How does a protein grip a surface where greasy side chains alternate with acidic ones? This site on large ribosomal subunit protein bL21, made of strands and loops, poses that problem: its nonpolar groups favor burial, while its carboxylates and backbone amides need partners to replace any water they lose. Our binder is a nanobody, numbered sequentially along its chain, as is the target. All structures and binding effects here are inferred by computation, not observed in experiments.

Target sequence: MYAVFQTGSKQYRVVEGQVIHIERIDLEVGNQVEFNQILLIDSNECLHIGSPFIKKGRIIAEIIAQSLNQKIKIIKFRRRKHFRKFQGHRQCFTTIKIVSIKHKH

Starting nanobody, our first working design: DVQLVESGGGLVQAGGSLRLSCAASGFNINDRDMYWGRQAPGKGREWVSFIDVRLGVIAYASSVKGRFTISRDNAKNTLYLQMNNLKPEDTALYYCAKILRYTPDGLIYSWGQGTQVTVSS

A model of the two together, with the target as the first chain:
Amino acid sequence: MYAVFQTGSKQYRVVEGQVIHIERIDLEVGNQVEFNQILLIDSNECLHIGSPFIKKGRIIAEIIAQSLNQKIKIIKFRRRKHFRKFQGHRQCFTTIKIVSIKHKH
Amino acid sequence: DVQLVESGGGLVQAGGSLRLSCAASGFNINDRDMYWGRQAPGKGREWVSFIDVRLGVIAYASSVKGRFTISRDNAKNTLYLQMNNLKPEDTALYYCAKILRYTPDGLIYSWGQGTQVTVSS
Repeated sequence: MYAVFQTGSKQYRVVEGQVIHIERIDLEVGNQVEFNQILLIDSNECLHIGSPFIKKGRIIAEIIAQSLNQKIKIIKFRRRKHFRKFQGHRQCFTTIKIVSIKHKH
Repeated sequence: DVQLVESGGGLVQAGGSLRLSCAASGFNINDRDMYWGRQAPGKGREWVSFIDVRLGVIAYASSVKGRFTISRDNAKNTLYLQMNNLKPEDTALYYCAKILRYTPDGLIYSWGQGTQVTVSS
């Protein structure tokens, strides 16, 4: 069984247990999150395709790491140096582990 | 300016349900991550639920998972929290919030006055 879901501007093909890097979610490590923009779920018996999203599809994942979380103290840099454009978006990603892929409610 | 107004709290018996509302002005709730939080008497503030529409993400604290549902009405610029199977430990002041900015000492939130939920046994 696999699914394709969208978060941010990217789409990800995933299976349960897979670890991926996605656009930052502002929650601490250890929290579970639910994704609701599911484009496709291919179970062993059925293929479900969204229009554009599957209405009752969801993916549960756990946040297992945040890039540069220990360096989020960049707040001090902005105050000291006048405003800075330290919006290093490429360096801000969230690592998640796919816990389950669910359809049917 | 950013303004958040919570409503829908009240007194309810254990096992009952309530639906909280958070009317937002000064920003579009579709463009922001939004939180529901709560604070019980004599305890610290705890997050309850999170939604980020752009990322397509919803999350719940473990203590409310399966009982509470976050949702929104874009036309009314309003965030909701449907609370089912309420327990006495859910008694708290409930508020919605958004992050305004980061500071050297942490995050700055905008939040409303809150709405009281009291669950009797």

Problem: In the binder's CDR2, Val57 rests against target Ile25, Val33 and Phe35, while Ile58 shares a backbone hydrogen bond with target Glu34. What does V57P+I58Y do?

Solution: The pair is predicted to destabilize the complex strongly, and no reliable pose emerges. Proline may distort the backbone pairing, but its effect cannot be separated from the tyrosine's.

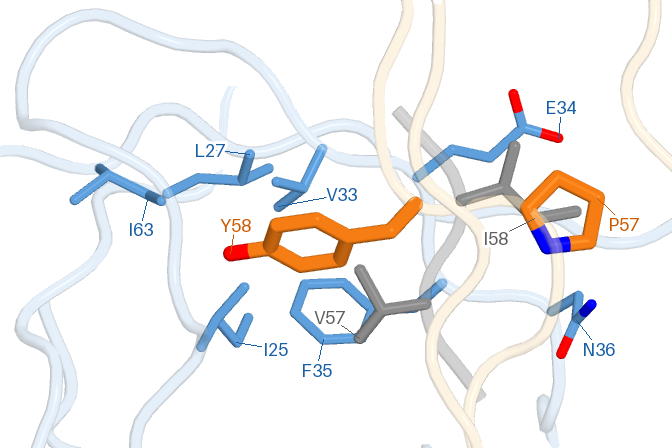
V57P+I58Y near target Ile25, Val33, Glu34 and Phe35, with old side chains gray, new ones orange and target residues blue. These views use one predicted model apiece and draw its polar contacts as dashes; some don't hold up in repeat predictions, and the text doesn't count them.

Problem: V57W changes only the valine facing target Ile25, Val33 and Phe35. How does this nonpolar patch receive a larger hydrophobe?

Solution: The change is predicted to be highly deleterious. The binder cannot be placed with confidence, probably because the indole has too little room.

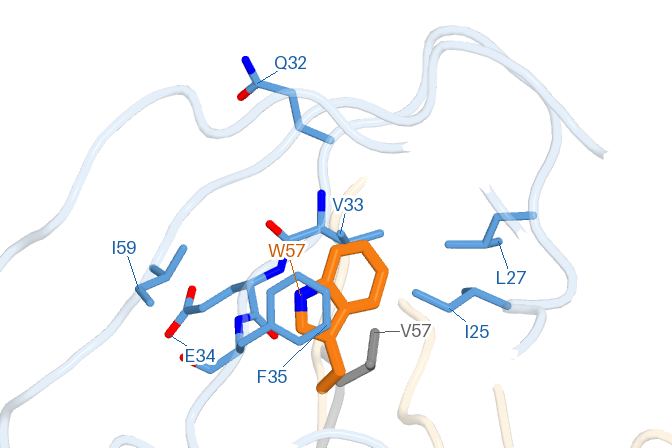
V57W beside target Ile25, Val33 and Phe35.

Problem: Tyr35 in CDR1 hydrogen-bonds to the backbone of target Asp26. What follows when Y35F removes its hydroxyl?

Solution: Strong destabilization is predicted, with no dependable binding geometry. A purely nonpolar ring may leave the target backbone without a partner.

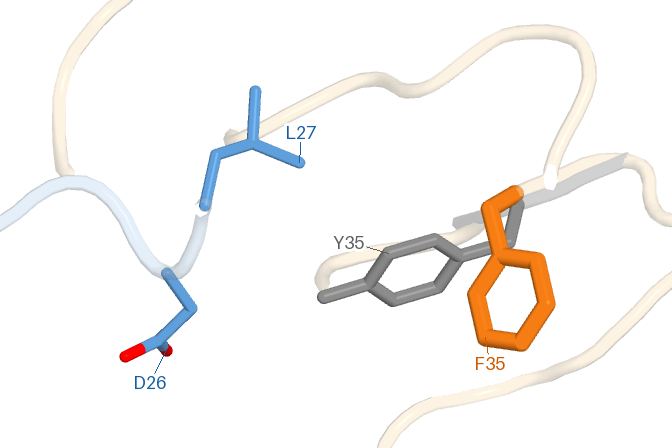
Y35F beside target Asp26 and Leu27.

Problem: Binder Ile58 pairs with the backbone of target Glu34, and Leu107 in CDR3 has no lasting contact. How does I58L+L107W fare?

Solution: It is predicted to stabilize the complex and becomes the working design. Leu58 keeps the backbone bond and also leans on target Glu34, while Trp107 reaches target Asp26. Either added contact could account for the gain.

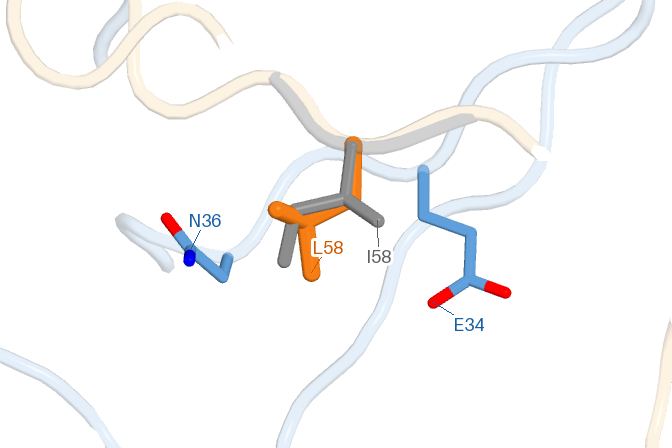
I58L beside target Glu34 and Asn36.

Problem: Binder Leu55 makes a backbone hydrogen bond to target Thr7 and touches Glu23, while binder Val57 meets the nonpolar patch. What do you expect of L55F+V57I?

Solution: The prediction is strongly deleterious, and the pose becomes uncertain. Both changes add bulk, so crowding at either position is plausible.

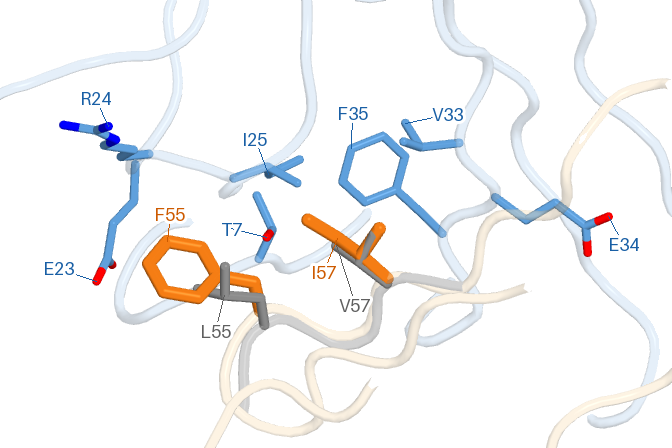
L55F+V57I near target Thr7, Glu23, Ile25 and Phe35.

Problem: V57F puts a phenyl ring where valine meets target Ile25, Val33 and Phe35. What comes of setting one aromatic beside another?

Solution: This is predicted to destabilize the complex greatly. No convincing pose forms, which suggests that size matters more here than any attraction between rings.

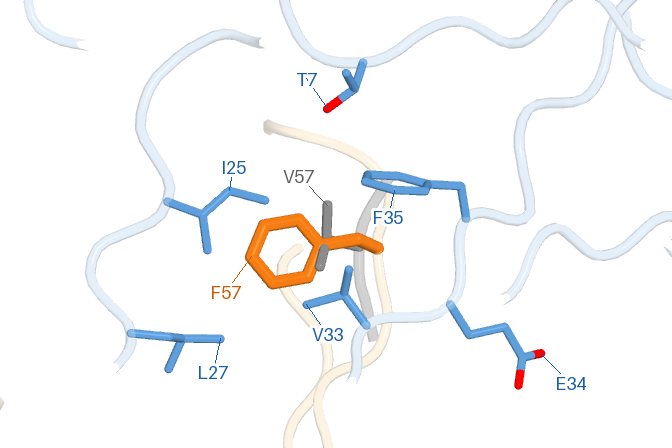
V57F facing target Ile25, Val33 and Phe35.

Problem: Gly56 in CDR2 bonds backbone to backbone with target Asn36. What happens when G56Y gives it a side chain?

Solution: A large deleterious effect is predicted, leaving no trustworthy placement. The loop may need glycine's small size or its unusual backbone angles.

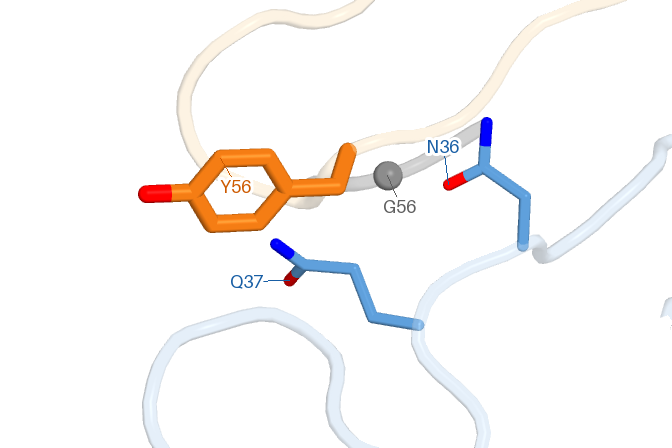
G56Y beside target Asn36 and Gln37.

Problem: Binder Tyr35 bonds to the backbone of target Asp26, binder Val57 sits on the nonpolar patch, and Ile99 in CDR3 has no steady partner. Where does Y35H+V57A+I99L lead?

Solution: The trio is predicted to be beneficial and is carried forward. His35 only grazes target Asp26, Ala57 touches target Phe35, and Leu99 meets target Asp26. Binder Ala59 and Tyr102 gain contacts with target Leu27 and Arg24 respectively, while binder Leu55 leaves target Glu23. The smaller alanine may let the interface resettle, although no single change can take the credit.

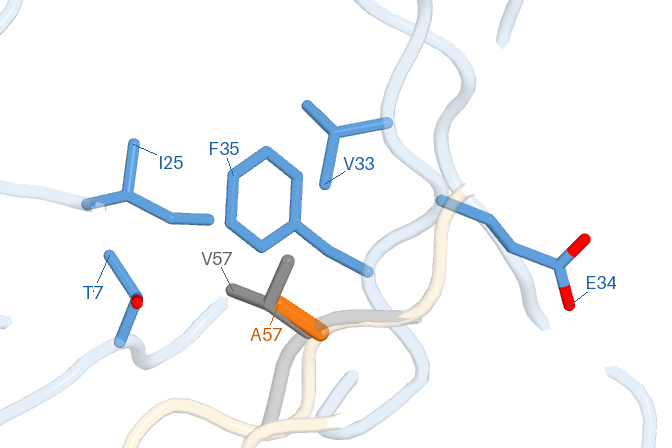
V57A near target Ile25, Val33 and Phe35.

Problem: In CDR2, Phe50 covers target Ile25 and Leu27, Arg54 forms a salt bridge with target Glu23, and Leu55 contacts target Thr7 and Ile25. What is the effect of F50V+R54H+L55Y?

Solution: It is predicted to destabilize the complex severely, with no credible pose. Reduced nonpolar coverage, a lost charge pair and crowding by tyrosine are all possible causes.

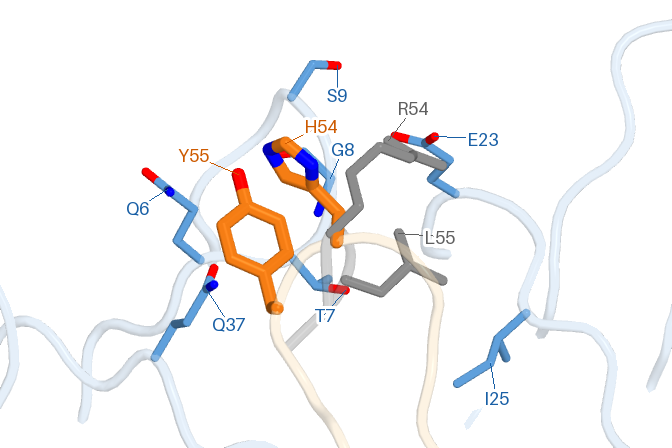
R54H+L55Y near target Thr7, Glu23 and Ile25.

Problem: Binder Leu55 contacts target Thr7 and Ile25, binder Ala57 touches target Phe35, and binder Trp107 now spans target Asp26, Leu27 and Glu28. How does L55Y+A57H+W107R compare?

Solution: The combination is predicted to be very deleterious, and its contacts cannot be assigned reliably. Arginine might suit the acidic loop, but the added bulk in CDR2 may outweigh any attraction.

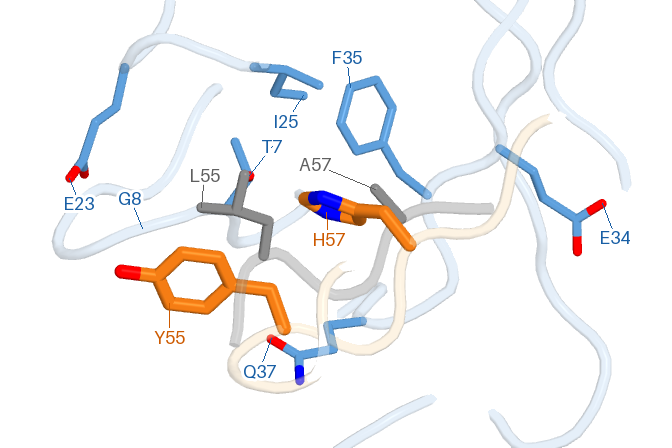
L55Y+A57H near target Thr7, Ile25 and Phe35.

Problem: Binder Leu55, Gly56 and Leu58 make backbone hydrogen bonds with target Thr7, Asn36 and Glu34 respectively. What does L55I+G56D+L58Q do to this stretch?

Solution: Marked destabilization is predicted. Asp56 keeps its backbone pairing and adds contacts with target Asn36 and Gln37, but Ile55 loses the bond to target Thr7, and Gln58 retains only its backbone bond. Binder Phe50 also leaves target Ile25, and the salt bridge to target Glu23 breaks. The local gains seem to cost the loop its wider fit.

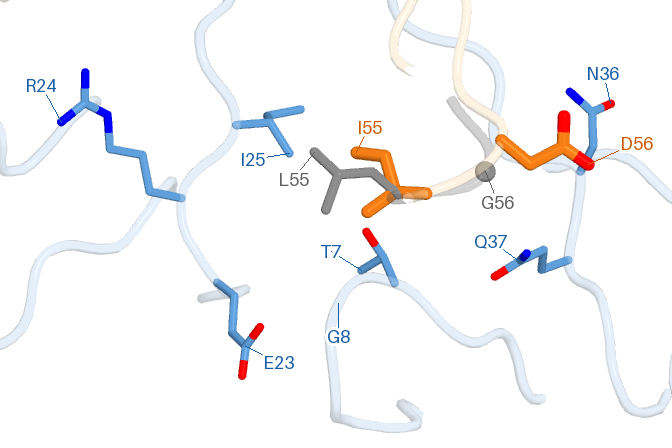
L55I+G56D near target Thr7, Ile25, Asn36 and Gln37.

Problem: Binder Phe50 and Leu55 both touch target Ile25. What if F50V+L55W shrinks one and enlarges the other?

Solution: The exchange is predicted to be strongly deleterious and yields no well-defined pose. Volume added at one position apparently cannot replace volume lost at the other, though either change alone might be responsible.

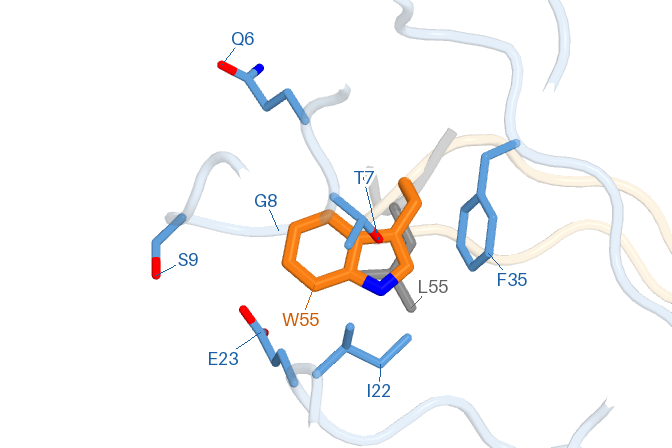
L55W near target Thr7, Glu23 and Phe35.

Problem: Tyr102 in CDR3 lies against target Arg24 and hydrogen-bonds to target Asp26. How does a negative charge, Y102E, fare here?

Solution: It is predicted to destabilize the complex substantially. Glu102 forms a salt bridge with target Arg24 but loses tyrosine's packing and hydrogen bond. Binder Leu55 regains target Glu23, while binder Ala59 loses target Leu27. The charge pair probably cannot repay the losses, especially with target Asp26 nearby.

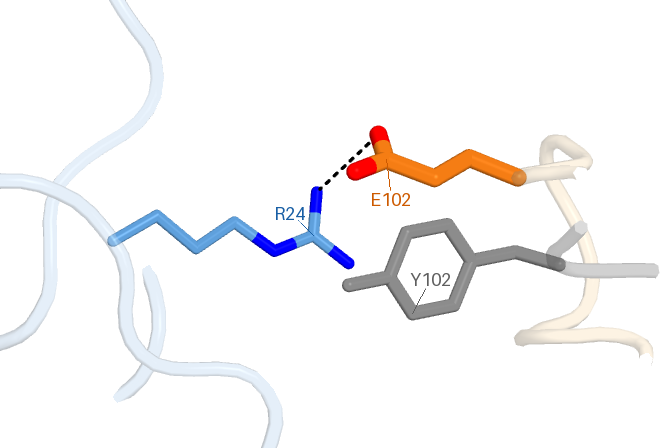
Y102E beside target Arg24.

Problem: Asp33 in CDR1 touches target Asp26, bringing like charges together. What results from D33Y?

Solution: The change is predicted to be highly deleterious. Tyr33 still touches target Asp26, and binder Val53 and Tyr109 gain hydrogen bonds to target Gln37 and Asp26. However, binder Leu55, Ala59 and Leu99 lose their packing against target Ile25, Leu27 and Asp26 respectively. The large ring may relieve repulsion at the price of dislodging these contacts.

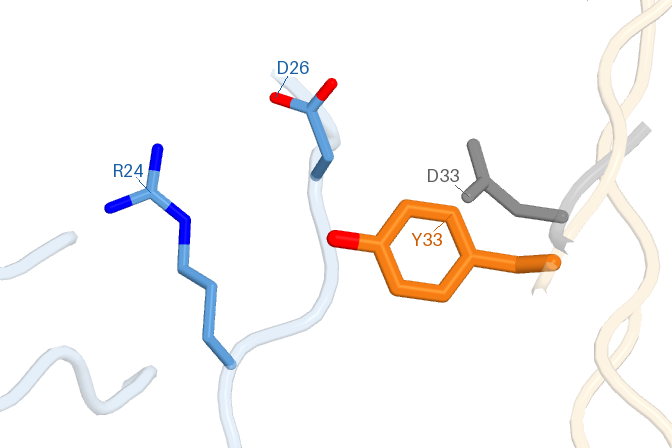
D33Y near target Arg24 and Asp26.

Problem: Binder Phe50 lies over target Ile25 and Leu27. Does the hydroxyl added by F50Y matter?

Solution: It is predicted to be neutral, and the working design keeps phenylalanine. Tyrosine covers the same residues, suggesting that the shared ring does the work.

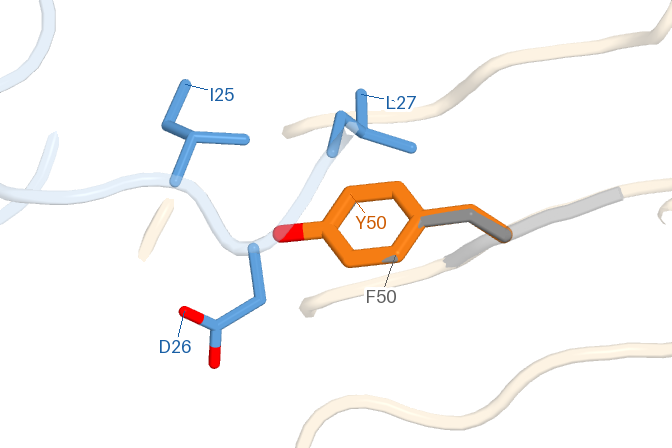
F50Y beside target Ile25, Asp26 and Leu27.

Problem: Binder Gly56 pairs with target Asn36, and binder Tyr102 contacts target Arg24 and Asp26. What does G56L+Y102G bring?

Solution: This round is predicted to destabilize the complex sharply, with no reliable pose. Leucine may strain CDR2, while glycine removes the tyrosine side chain and may loosen CDR3.

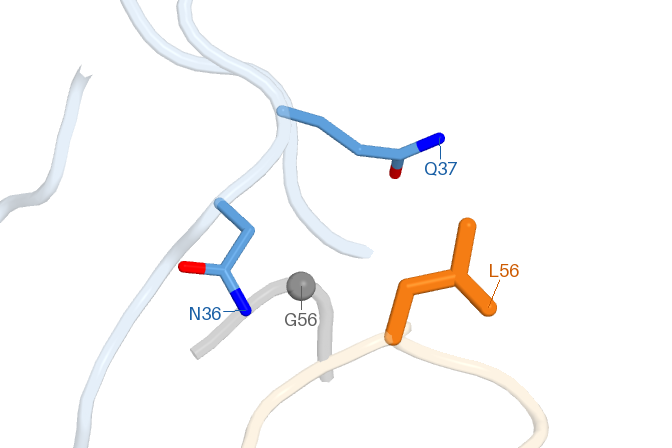
G56L beside target Asn36 and Gln37.

Problem: Asp52 in CDR2 makes no persistent contact with the target. What do you expect from D52S?

Solution: The change is predicted to be beneficial and joins the working design. Ser52 has no steady contact either, so direct contacts do not explain the result. Elsewhere, binder Asp33 and His35 gain hydrogen bonds to the backbone of target Asp26, which binder Phe50 now touches too. Binder Leu58 loses its packing against target Glu34, and binder Lys65 its bond to target Gln32. Removing a negative charge may ease the approach to an acidic surface.

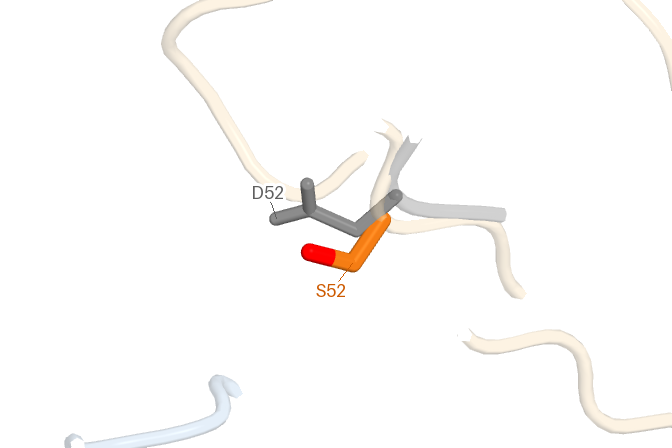
D52S, with no target residue close enough to be drawn.

Problem: Val53 in CDR2 just brushes target Gln37, while binder Trp107 spreads over target Asp26, Leu27, Glu28 and Gln66. How does V53T+W107N turn out?

Solution: The pair is predicted to be neutral and is not kept. Thr53 makes a backbone hydrogen bond to target Gln37, and Asn107 bonds to target Asp26. Binder His35 engages that aspartate more closely as binder Asp33 withdraws, and binder Lys65 regains target Gln32. The new polar contacts may offset the lost packing.

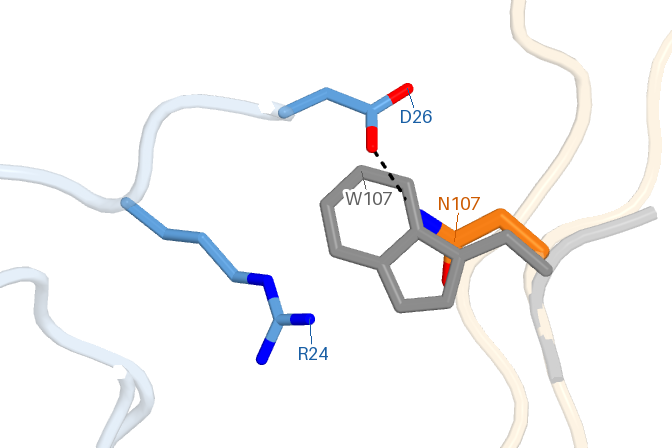
W107N near target Arg24 and Asp26.

The best design overall carries Y35H+D52S+V57A+I58L+I99L+L107W. Its interface is modelled with confidence, and its complex is predicted to be far more stable than the starting one.

Final sequence: DVQLVESGGGLVQAGGSLRLSCAASGFNINDRDMHWGRQAPGKGREWVSFISVRLGALAYASSVKGRFTISRDNAKNTLYLQMNNLKPEDTALYYCAKLLRYTPDGWIYSWGQGTQVTVSS

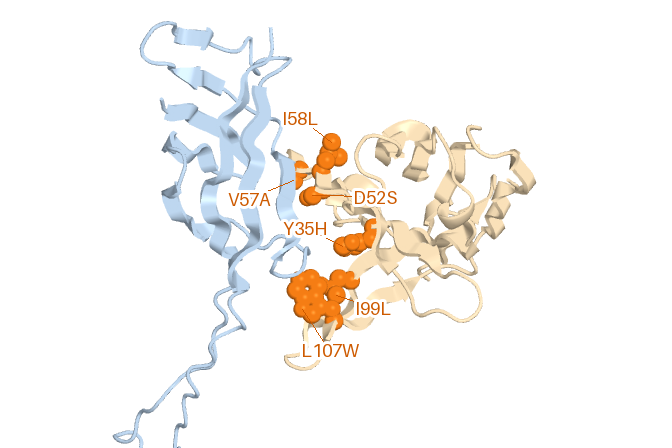
The whole final complex, with the target pale blue, the binder pale orange and side chains that differ from the start shown as orange spheres.

What, then, does this target want? The predictions favor a closely fitted CDR2, with binder positions 55, 56 and 58 making backbone hydrogen bonds to target Thr7, Asn36 and Glu34. They favor glycine at 56, a small nonpolar residue at 57 against target Phe35, and phenylalanine or tyrosine at 50 over target Ile25 and Leu27. The best model also has leucines at 55 and 58 and pairs binder Arg54 with target Glu23, although no round tests these positions alone.

Around target Asp26, the predictions favor a hydrogen-bonding side chain at binder position 35, aspartate over tyrosine at 33, tyrosine over glutamate at 102, and uncharged serine at 52, set back from the interface. Binder Leu99 and Trp107 add packing, though asparagine at 107 serves about as well when accompanied by Thr53. The changes to avoid, by these predictions, are large rings at 56 or 57, phenylalanine at 35 and probably extra bulk at 55, along with any new contact that comes at the expense of the surrounding fit.